# Side-chain changes in a minibinder against a Stage 0 sporulation protein A homolog

A helical leucine, met by side chains from two binder helices, marked the centre of the site on the target, a bacterial Stage 0 sporulation protein A homolog.

Target sequence: MKKTILVIDDSPFVVNQIKEITAHTEYEVIGHAKTGEAGIEIFKELHPDIITLDIIMPGIDGMETAKEILNLDADANILMLSSLCDNGTLEEVKSIGLKYLLPKPIEAGLLLATFELLTKR

Starting minibinder, 87 residues: SKEKEREARELVEDHLRLAKKVLESFGKEEKADEVTKFMKDNLDDKEAFEKFLEEKFPPRLARALMTIFVQLSANEDVKEFKDKILQ

Computed backbone of the complex, before any changes:
Amino acid sequence: MKKTILVIDDSPFVVNQIKEITAHTEYEVIGHAKTGEAGIEIFKELHPDIITLDIIMPGIDGMETAKEILNLDADANILMLSSLCDNGTLEEVKSIGLKYLLPKPIEAGLLLATFELLTKR
Amino acid sequence: SKEKEREARELVEDHLRLAKKVLESFGKEEKADEVTKFMKDNLDDKEAFEKFLEEKFPPRLARALMTIFVQLSANEDVKEFKDKILQ
């Protein structure tokens, strides 16, 4: 069975990039949302194995989206993505109980390796 | 506390494994021990690790490994307990 991914990101380029990176792997993108609000609703419906979540989006931001998803499921596997990978952003991600923040542009090997760590627990 | 030290140790181990996986994805698995040792030995010296990577690896691989290092080295519990973790 493939492990499932929900991509919450307002950029169709990012969604297509993740689909391309995961082609021919044990991962499959099964849903996409352009806003945090839509992403939360799709999460409730699909219960994906992995959520990739852009921090900076129109509407509620990715940090607020992550908090809401973790409130619904404390064990949700959320991987934050950002153009801003500074120490302040890393501390905020840690403060809500998450471990990983990956920069854009997305590097395929790092993305897939991080998925493996997220889902082994 | 002992709980935070254990969590920091697990975080170090997870990030070293991530570095090994990234090296494998670039066909460089034979470099894993050298890179992870240098990473551990230089957690407080970003410039040393950056120079090491730039001298040995193409830019895309160096950037990915540098991402892993920064996430590990910026962690406050890892900073606090590094001498105990790295013995």

All structures and outcomes were computed by prediction, and nothing was measured in a laboratory.

That leucine, target L110, lay against L18 and V22 of binder helix 1 and T67 and I68 of helix 4. Around it, target E107, E116 and K120 formed salt bridges with the binder. Every change was made in the binder, and each design was built on and compared with the best so far, the incumbent.

## L to P at position 18 and K to N at position 21

In helix 1, L18 packed against target L110, A113 and L117, while K21 touched target A113 and paired with E116. The double change scored below the incumbent and was dropped. No reliable pose emerged. Proline may have disrupted the helix, although its effect was not isolated.

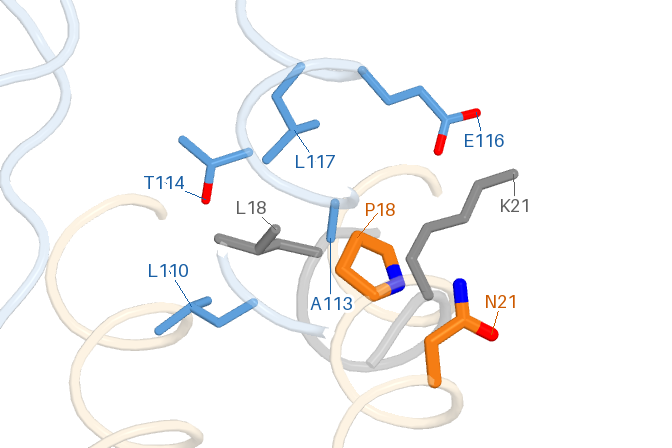
L to P at position 18 and K to N at position 21, with old side chains gray, new ones orange, and target residues including L110, A113 and E116 blue. Each close-up shows one of several predicted models, with close polar atoms joined by dashes; the discussion ignores those that don't recur across predictions.

## V to Y at position 70

V70, in helix 4, only grazed target N87 and L90. Tyrosine left predicted binding about the same and was not retained. The binder's placement was uncertain, so the ring could not be assigned any contacts.

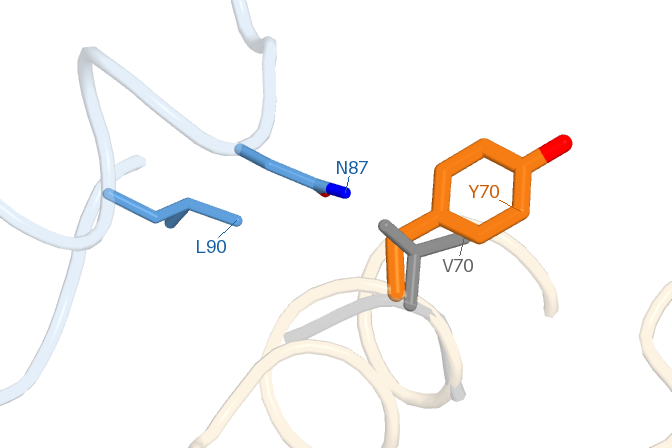
V to Y at position 70, beside target N87 and L90.

## K to Q at position 21

Glutamine replaced the lysine that touched target A113 and formed a salt bridge with E116. The design scored level with the incumbent, which stayed. Q21 kept the A113 contact and hydrogen-bonded to E116, suggesting that a positive charge was dispensable here.

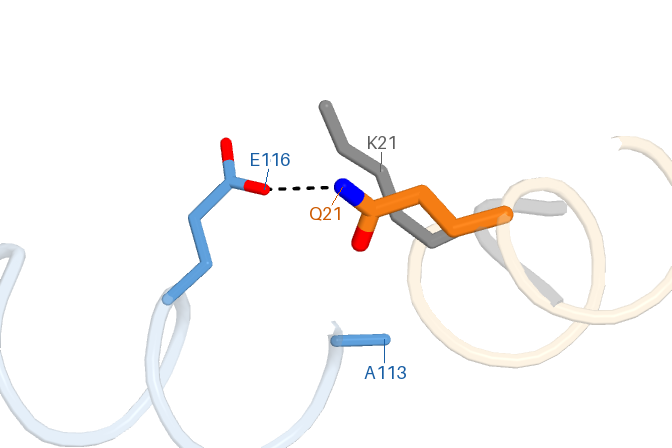
K to Q at position 21, with target A113 and E116.

## Q to H at position 71

Q71, in helix 4, hydrogen-bonded to the backbone of target L101, a strand residue. Histidine was computed to be neutral in effect and was set aside. Without a dependable pose, it was unclear whether the ring preserved that bond.

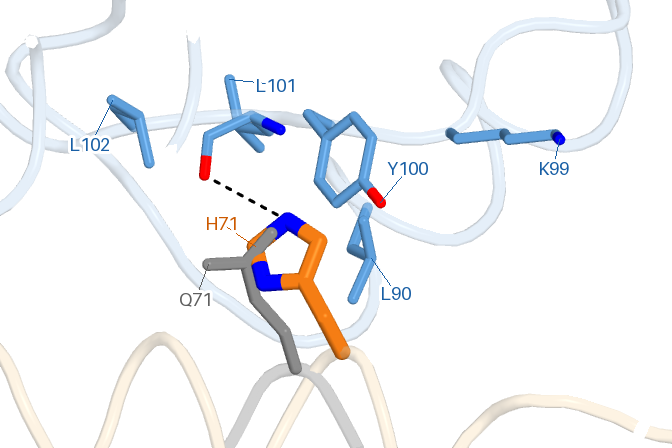
Q to H at position 71, near target L90, Y100, L101 and L102.

## Q to M at position 71

The same glutamine, with its hydrogen bond to target L101, was exchanged for methionine. This change was predicted to improve binding, and the design became the incumbent. M71 lay against target L90, Y100, L101 and L102. A flexible, nonpolar chain probably suited this largely hydrophobic patch better than an amide did.

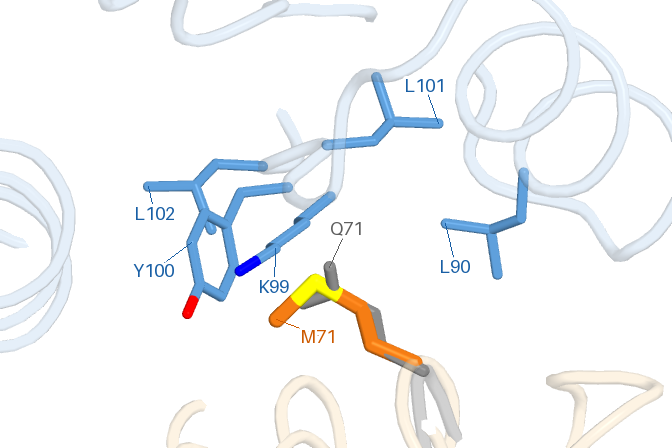
Q to M at position 71, near target L90, Y100, L101 and L102.

## L to F at position 18

In the new incumbent, L18 contacted target L110, A113, T114 and L117. With phenylalanine, the modelled interaction got much weaker, so leucine stayed. The complex was not placed reliably, but a rigid ring may have fitted poorly between these turns of the target helix.

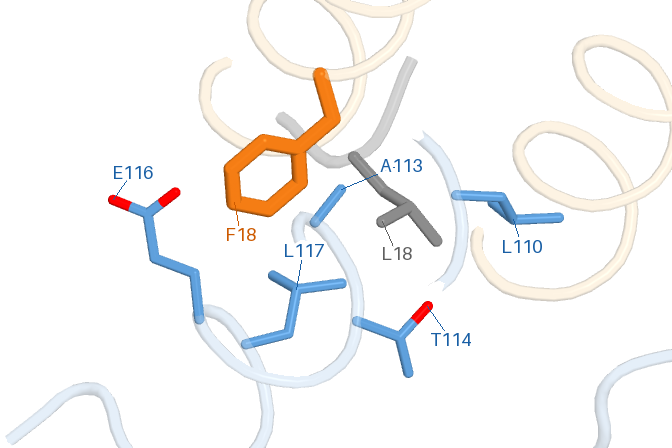
L to F at position 18, facing target L110, A113, T114 and L117.

## A to I at position 64

A64, in helix 4, made only light contact with target E107 and L110. Isoleucine was computed to be unfavorable and was discarded. No trustworthy pose showed why, though there may have been too little room for a branched side chain.

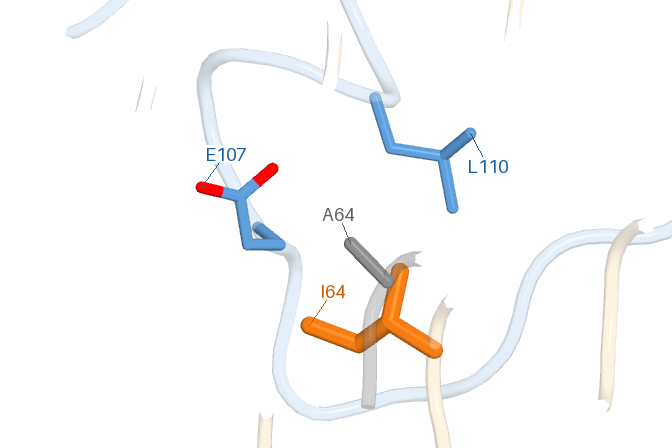
A to I at position 64, with target E107 and L110.

## K to G at position 21

Glycine removed the side chain that rested on target E116 and paired with its charge. Predicted binding was essentially unchanged, and the incumbent stood. G21 had no steady target contact, while binder L18 traded target L110 for Y100. The salt bridge at position 21 again appeared to contribute little.

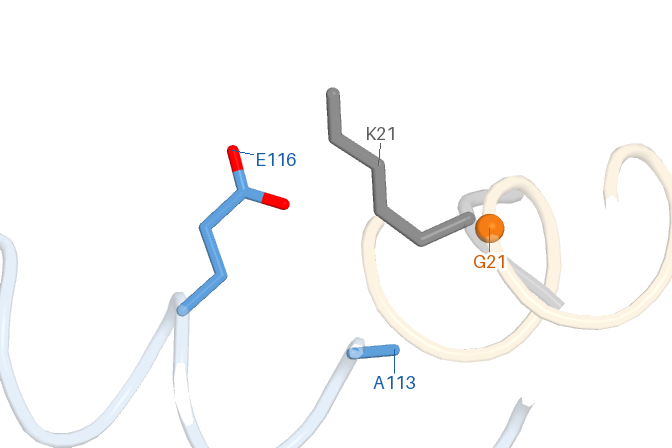
K to G at position 21, opposite target A113 and E116.

## T to F at position 67

T67, in helix 4, sat against target P103 and L110. Phenylalanine was predicted to impair binding and was not kept. Its contacts could not be established; the ring possibly crowded a spot that threonine already filled.

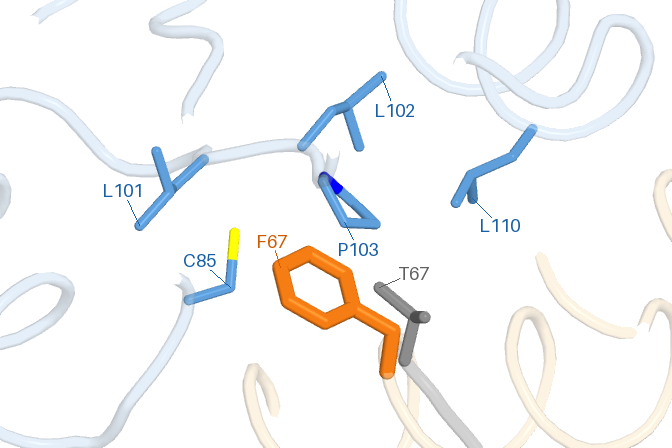
T to F at position 67, with target L101, L102, P103 and L110.

## D to Q at position 14 and K to W at position 21

Both helix 1 residues formed salt bridges, D14 with target K120 and K21 with target E116. The design scored far below the incumbent and was rejected. It had no reliable pose. Since the bridge from K21 had seemed dispensable, loss of the D14 charge or the bulk of tryptophan was a likelier cause, but the two were not separated.

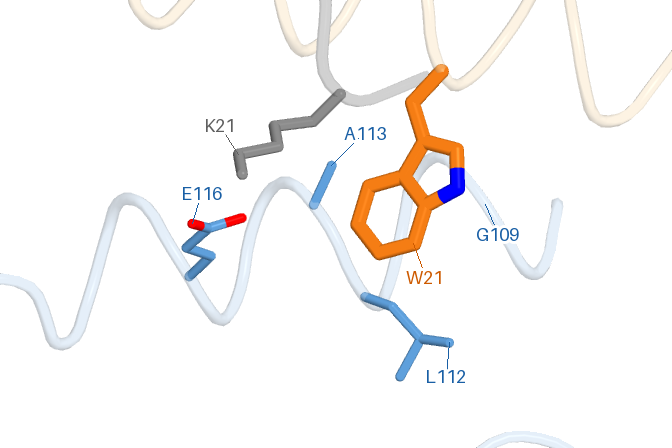
K to W at position 21, near target G109, L112, A113 and E116.

## R to L at position 17 and A to H at position 74

R17, in helix 1, paired with target E116 but also lay near the like charge of target K120. A74, in helix 4, just reached target N87 and L90. Together the changes were computed to be strongly favorable, and both were carried forward.

L17 only brushed target L117, whereas H74 hydrogen-bonded to target N87 and packed against N87 and L90. Relief of charge repulsion, the new histidine contacts, or both could have accounted for the gain.

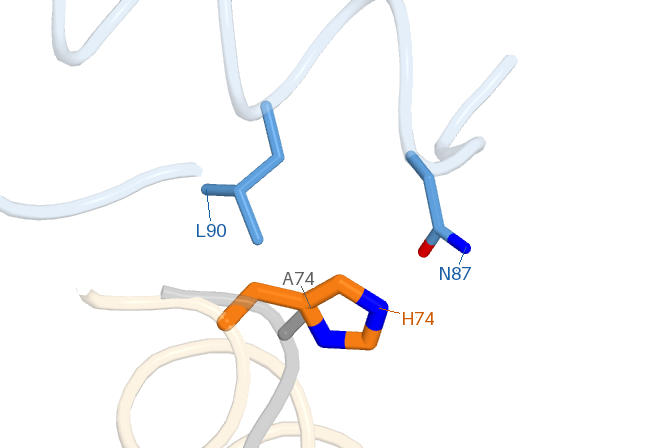
A to H at position 74, beside target N87 and L90.

## N to D at position 75

N75, in the loop after helix 4, scarcely contacted target K94. The modelled interaction got stronger with aspartate, and this design took over as incumbent. D75 formed a salt bridge with K94. Because asparagine and aspartate are nearly the same size, the added negative charge was the likely reason.

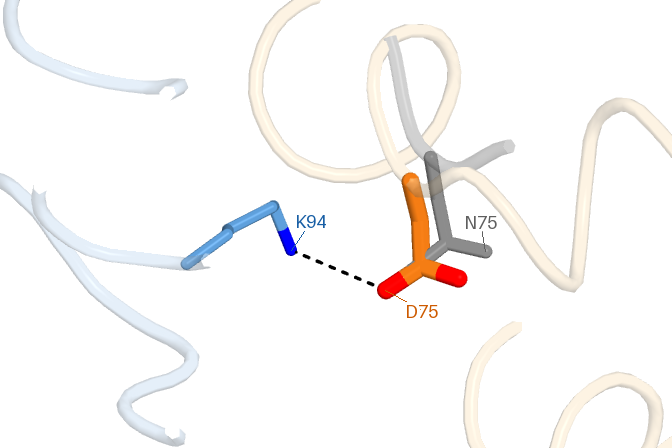
N to D at position 75, with target K94.

## L to M at position 18 and A to W at position 64

L18 nestled among target L110, A113, T114 and L117, and A64 skimmed target E107 and L110. Changing both was predicted to impair binding severely, and neither change was kept. The pose was uncertain. Crowding by tryptophan would be consistent with the isoleucine result at position 64, although methionine may also have contributed.

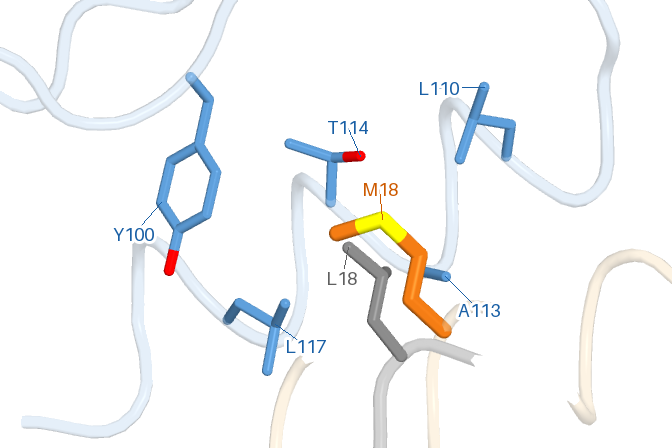
L to M at position 18, facing target L110, A113, T114 and L117.

## R to Q at position 60

R60, in helix 4, formed a salt bridge with target E107. The glutamine design scored about even with the incumbent and did not replace it. Q60 still leaned on E107, and binder L18 exchanged target L110 for Y100. This charge pair was apparently not essential, as is common for exposed salt bridges.

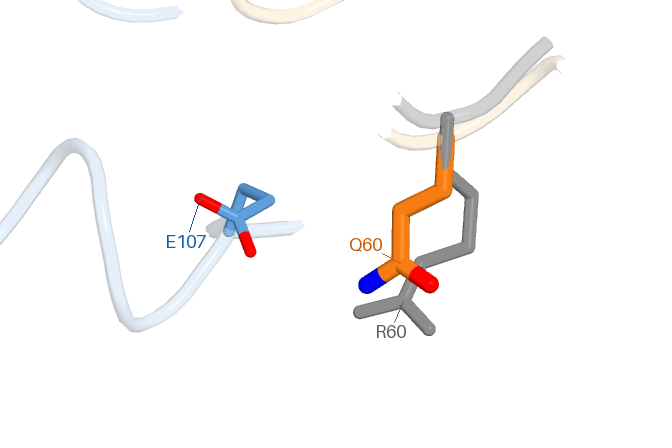
R to Q at position 60, with target E107.

## V to F at position 70

Phenylalanine replaced the valine that lightly touched target N87 and L90. The computed effect was negligible, and valine remained. F70 reached target C85, D86, N87 and L90, but the binder lost the contact of L18 with target L110 and the hydrogen bonds from M71 to target K94 and H74 to target N87. Gains and losses may have cancelled.

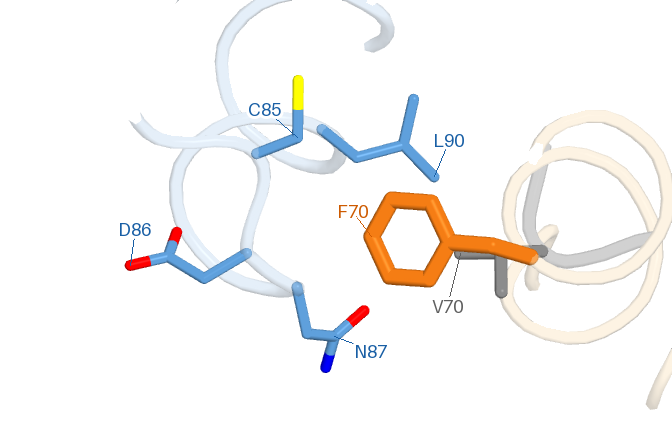
V to F at position 70, near target C85, D86, N87 and L90.

## L to V at position 18

Valine shortened the side chain that spanned target L110, A113, T114 and L117. The change was computed to be highly unfavorable and was dropped. V18 reached only A113 and L117. Binder M71 also lost contacts with target K94 and L101, and new packing by binder D14 and H15 evidently did not compensate. Valine was probably too short to fill the space.

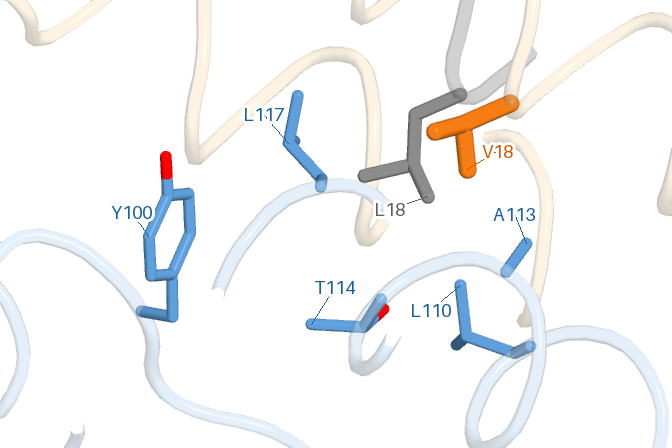
L to V at position 18, with target L110, A113, T114 and L117.

## S to L at position 25

S25, in helix 1, made marginal contact with target G109. With leucine, the design scored far below the incumbent, so serine stayed. L25 packed against G109, and binder A64 gained contact with target L110. These added contacts did not explain the result.

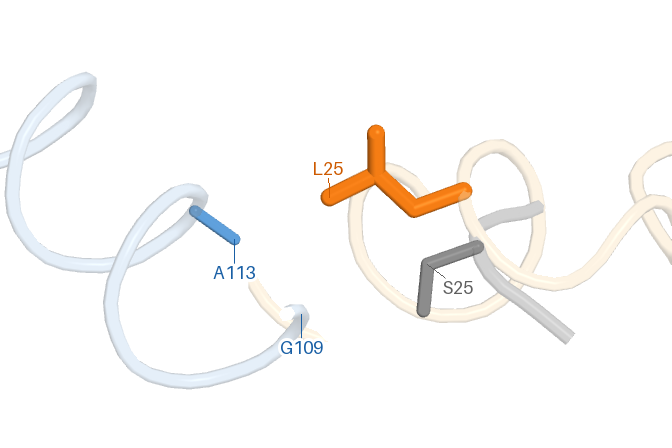
S to L at position 25, opposite target G109 and A113.

## L to Y at position 18 and I to L at position 68

L18 and I68 both met target L110, with L18 also covering target A113, T114 and L117. The modelled interaction became far weaker, and the incumbent was retained. The binder shifted: Y18 lay on target A113, E116 and L117, and K21 lost its contacts with A113 and E116. L68 still touched L110. Tyrosine may have displaced helix 1, though neither change was tested alone.

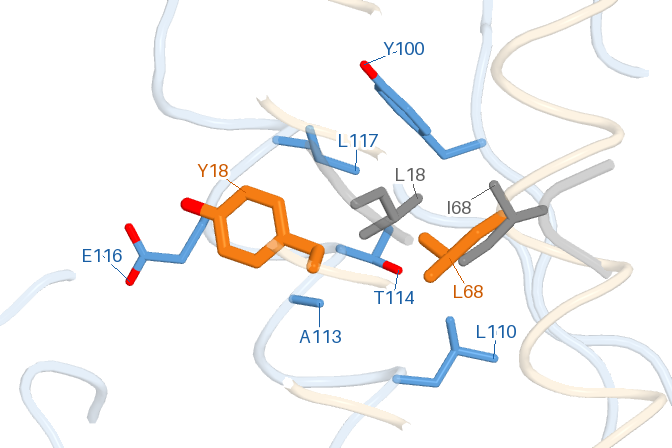
L to Y at position 18 and I to L at position 68, with target L110, A113, E116 and L117.

## L to D at position 18 and V to W at position 22

V22 rested on target L110, one helical turn from L18 and its contacts with target L110, A113, T114 and L117. The pair of changes was predicted to impair binding greatly and was discarded. No dependable pose resulted. A charge on a nonpolar surface, an oversized ring, or both were plausible causes.

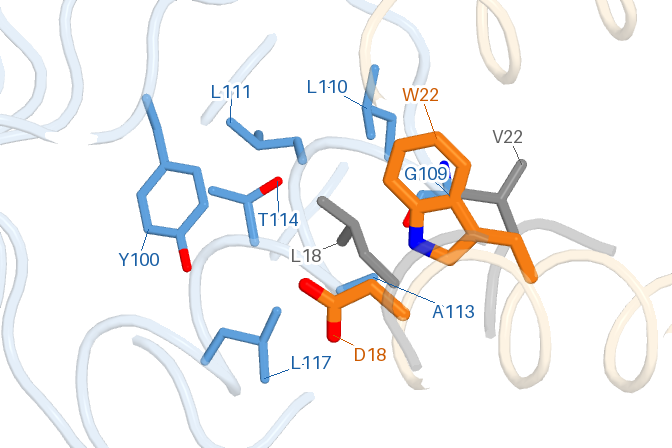
L to D at position 18 and V to W at position 22, laid onto the incumbent's pose, with target G109, L110, A113 and L117.

## The final design and the preferences of the site

The best design carried Q to M at position 71, R to L at position 17, A to H at position 74 and N to D at position 75. It scored far above the starting design, and its interface was predicted with confidence.

Final sequence: SKEKEREARELVEDHLLLAKKVLESFGKEEKADEVTKFMKDNLDDKEAFEKFLEEKFPPRLARALMTIFVMLSHDEDVKEFKDKILQ

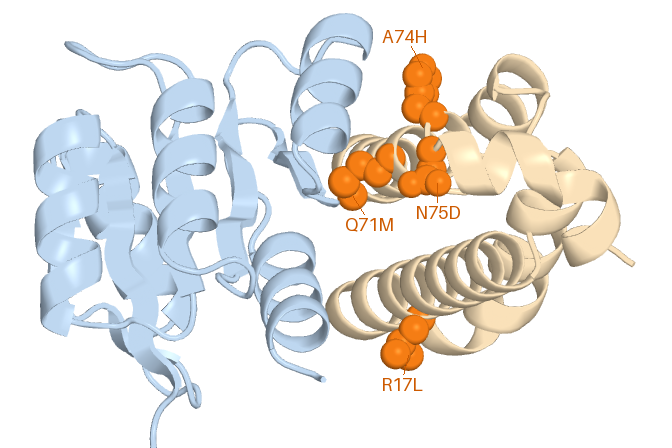
The whole final complex, with the target pale blue, the binder pale orange and side chains that differ from the start as orange spheres.

The predictions favored a binder that covered two nonpolar patches. Against target L110, A113, T114 and L117, they favored leucine at position 18, flanked by V22, T67 and I68. Against the target strand at Y100 to L102, they favored methionine at position 71, with a negative charge nearby at position 75 to meet target K94. Histidine at position 74, facing target N87 and L90, and an uncharged leucine at position 17 were favored as a pair.

The charges at positions 21 and 60 appeared optional, and aromatic rings at position 70 brought no predicted gain. The predictions argued against a shorter or aromatic residue at position 18, where every design lacking leucine scored lower. They also disfavored added bulk at positions 25, 64 and 67, where small side chains faced the surface around target G109 and L110.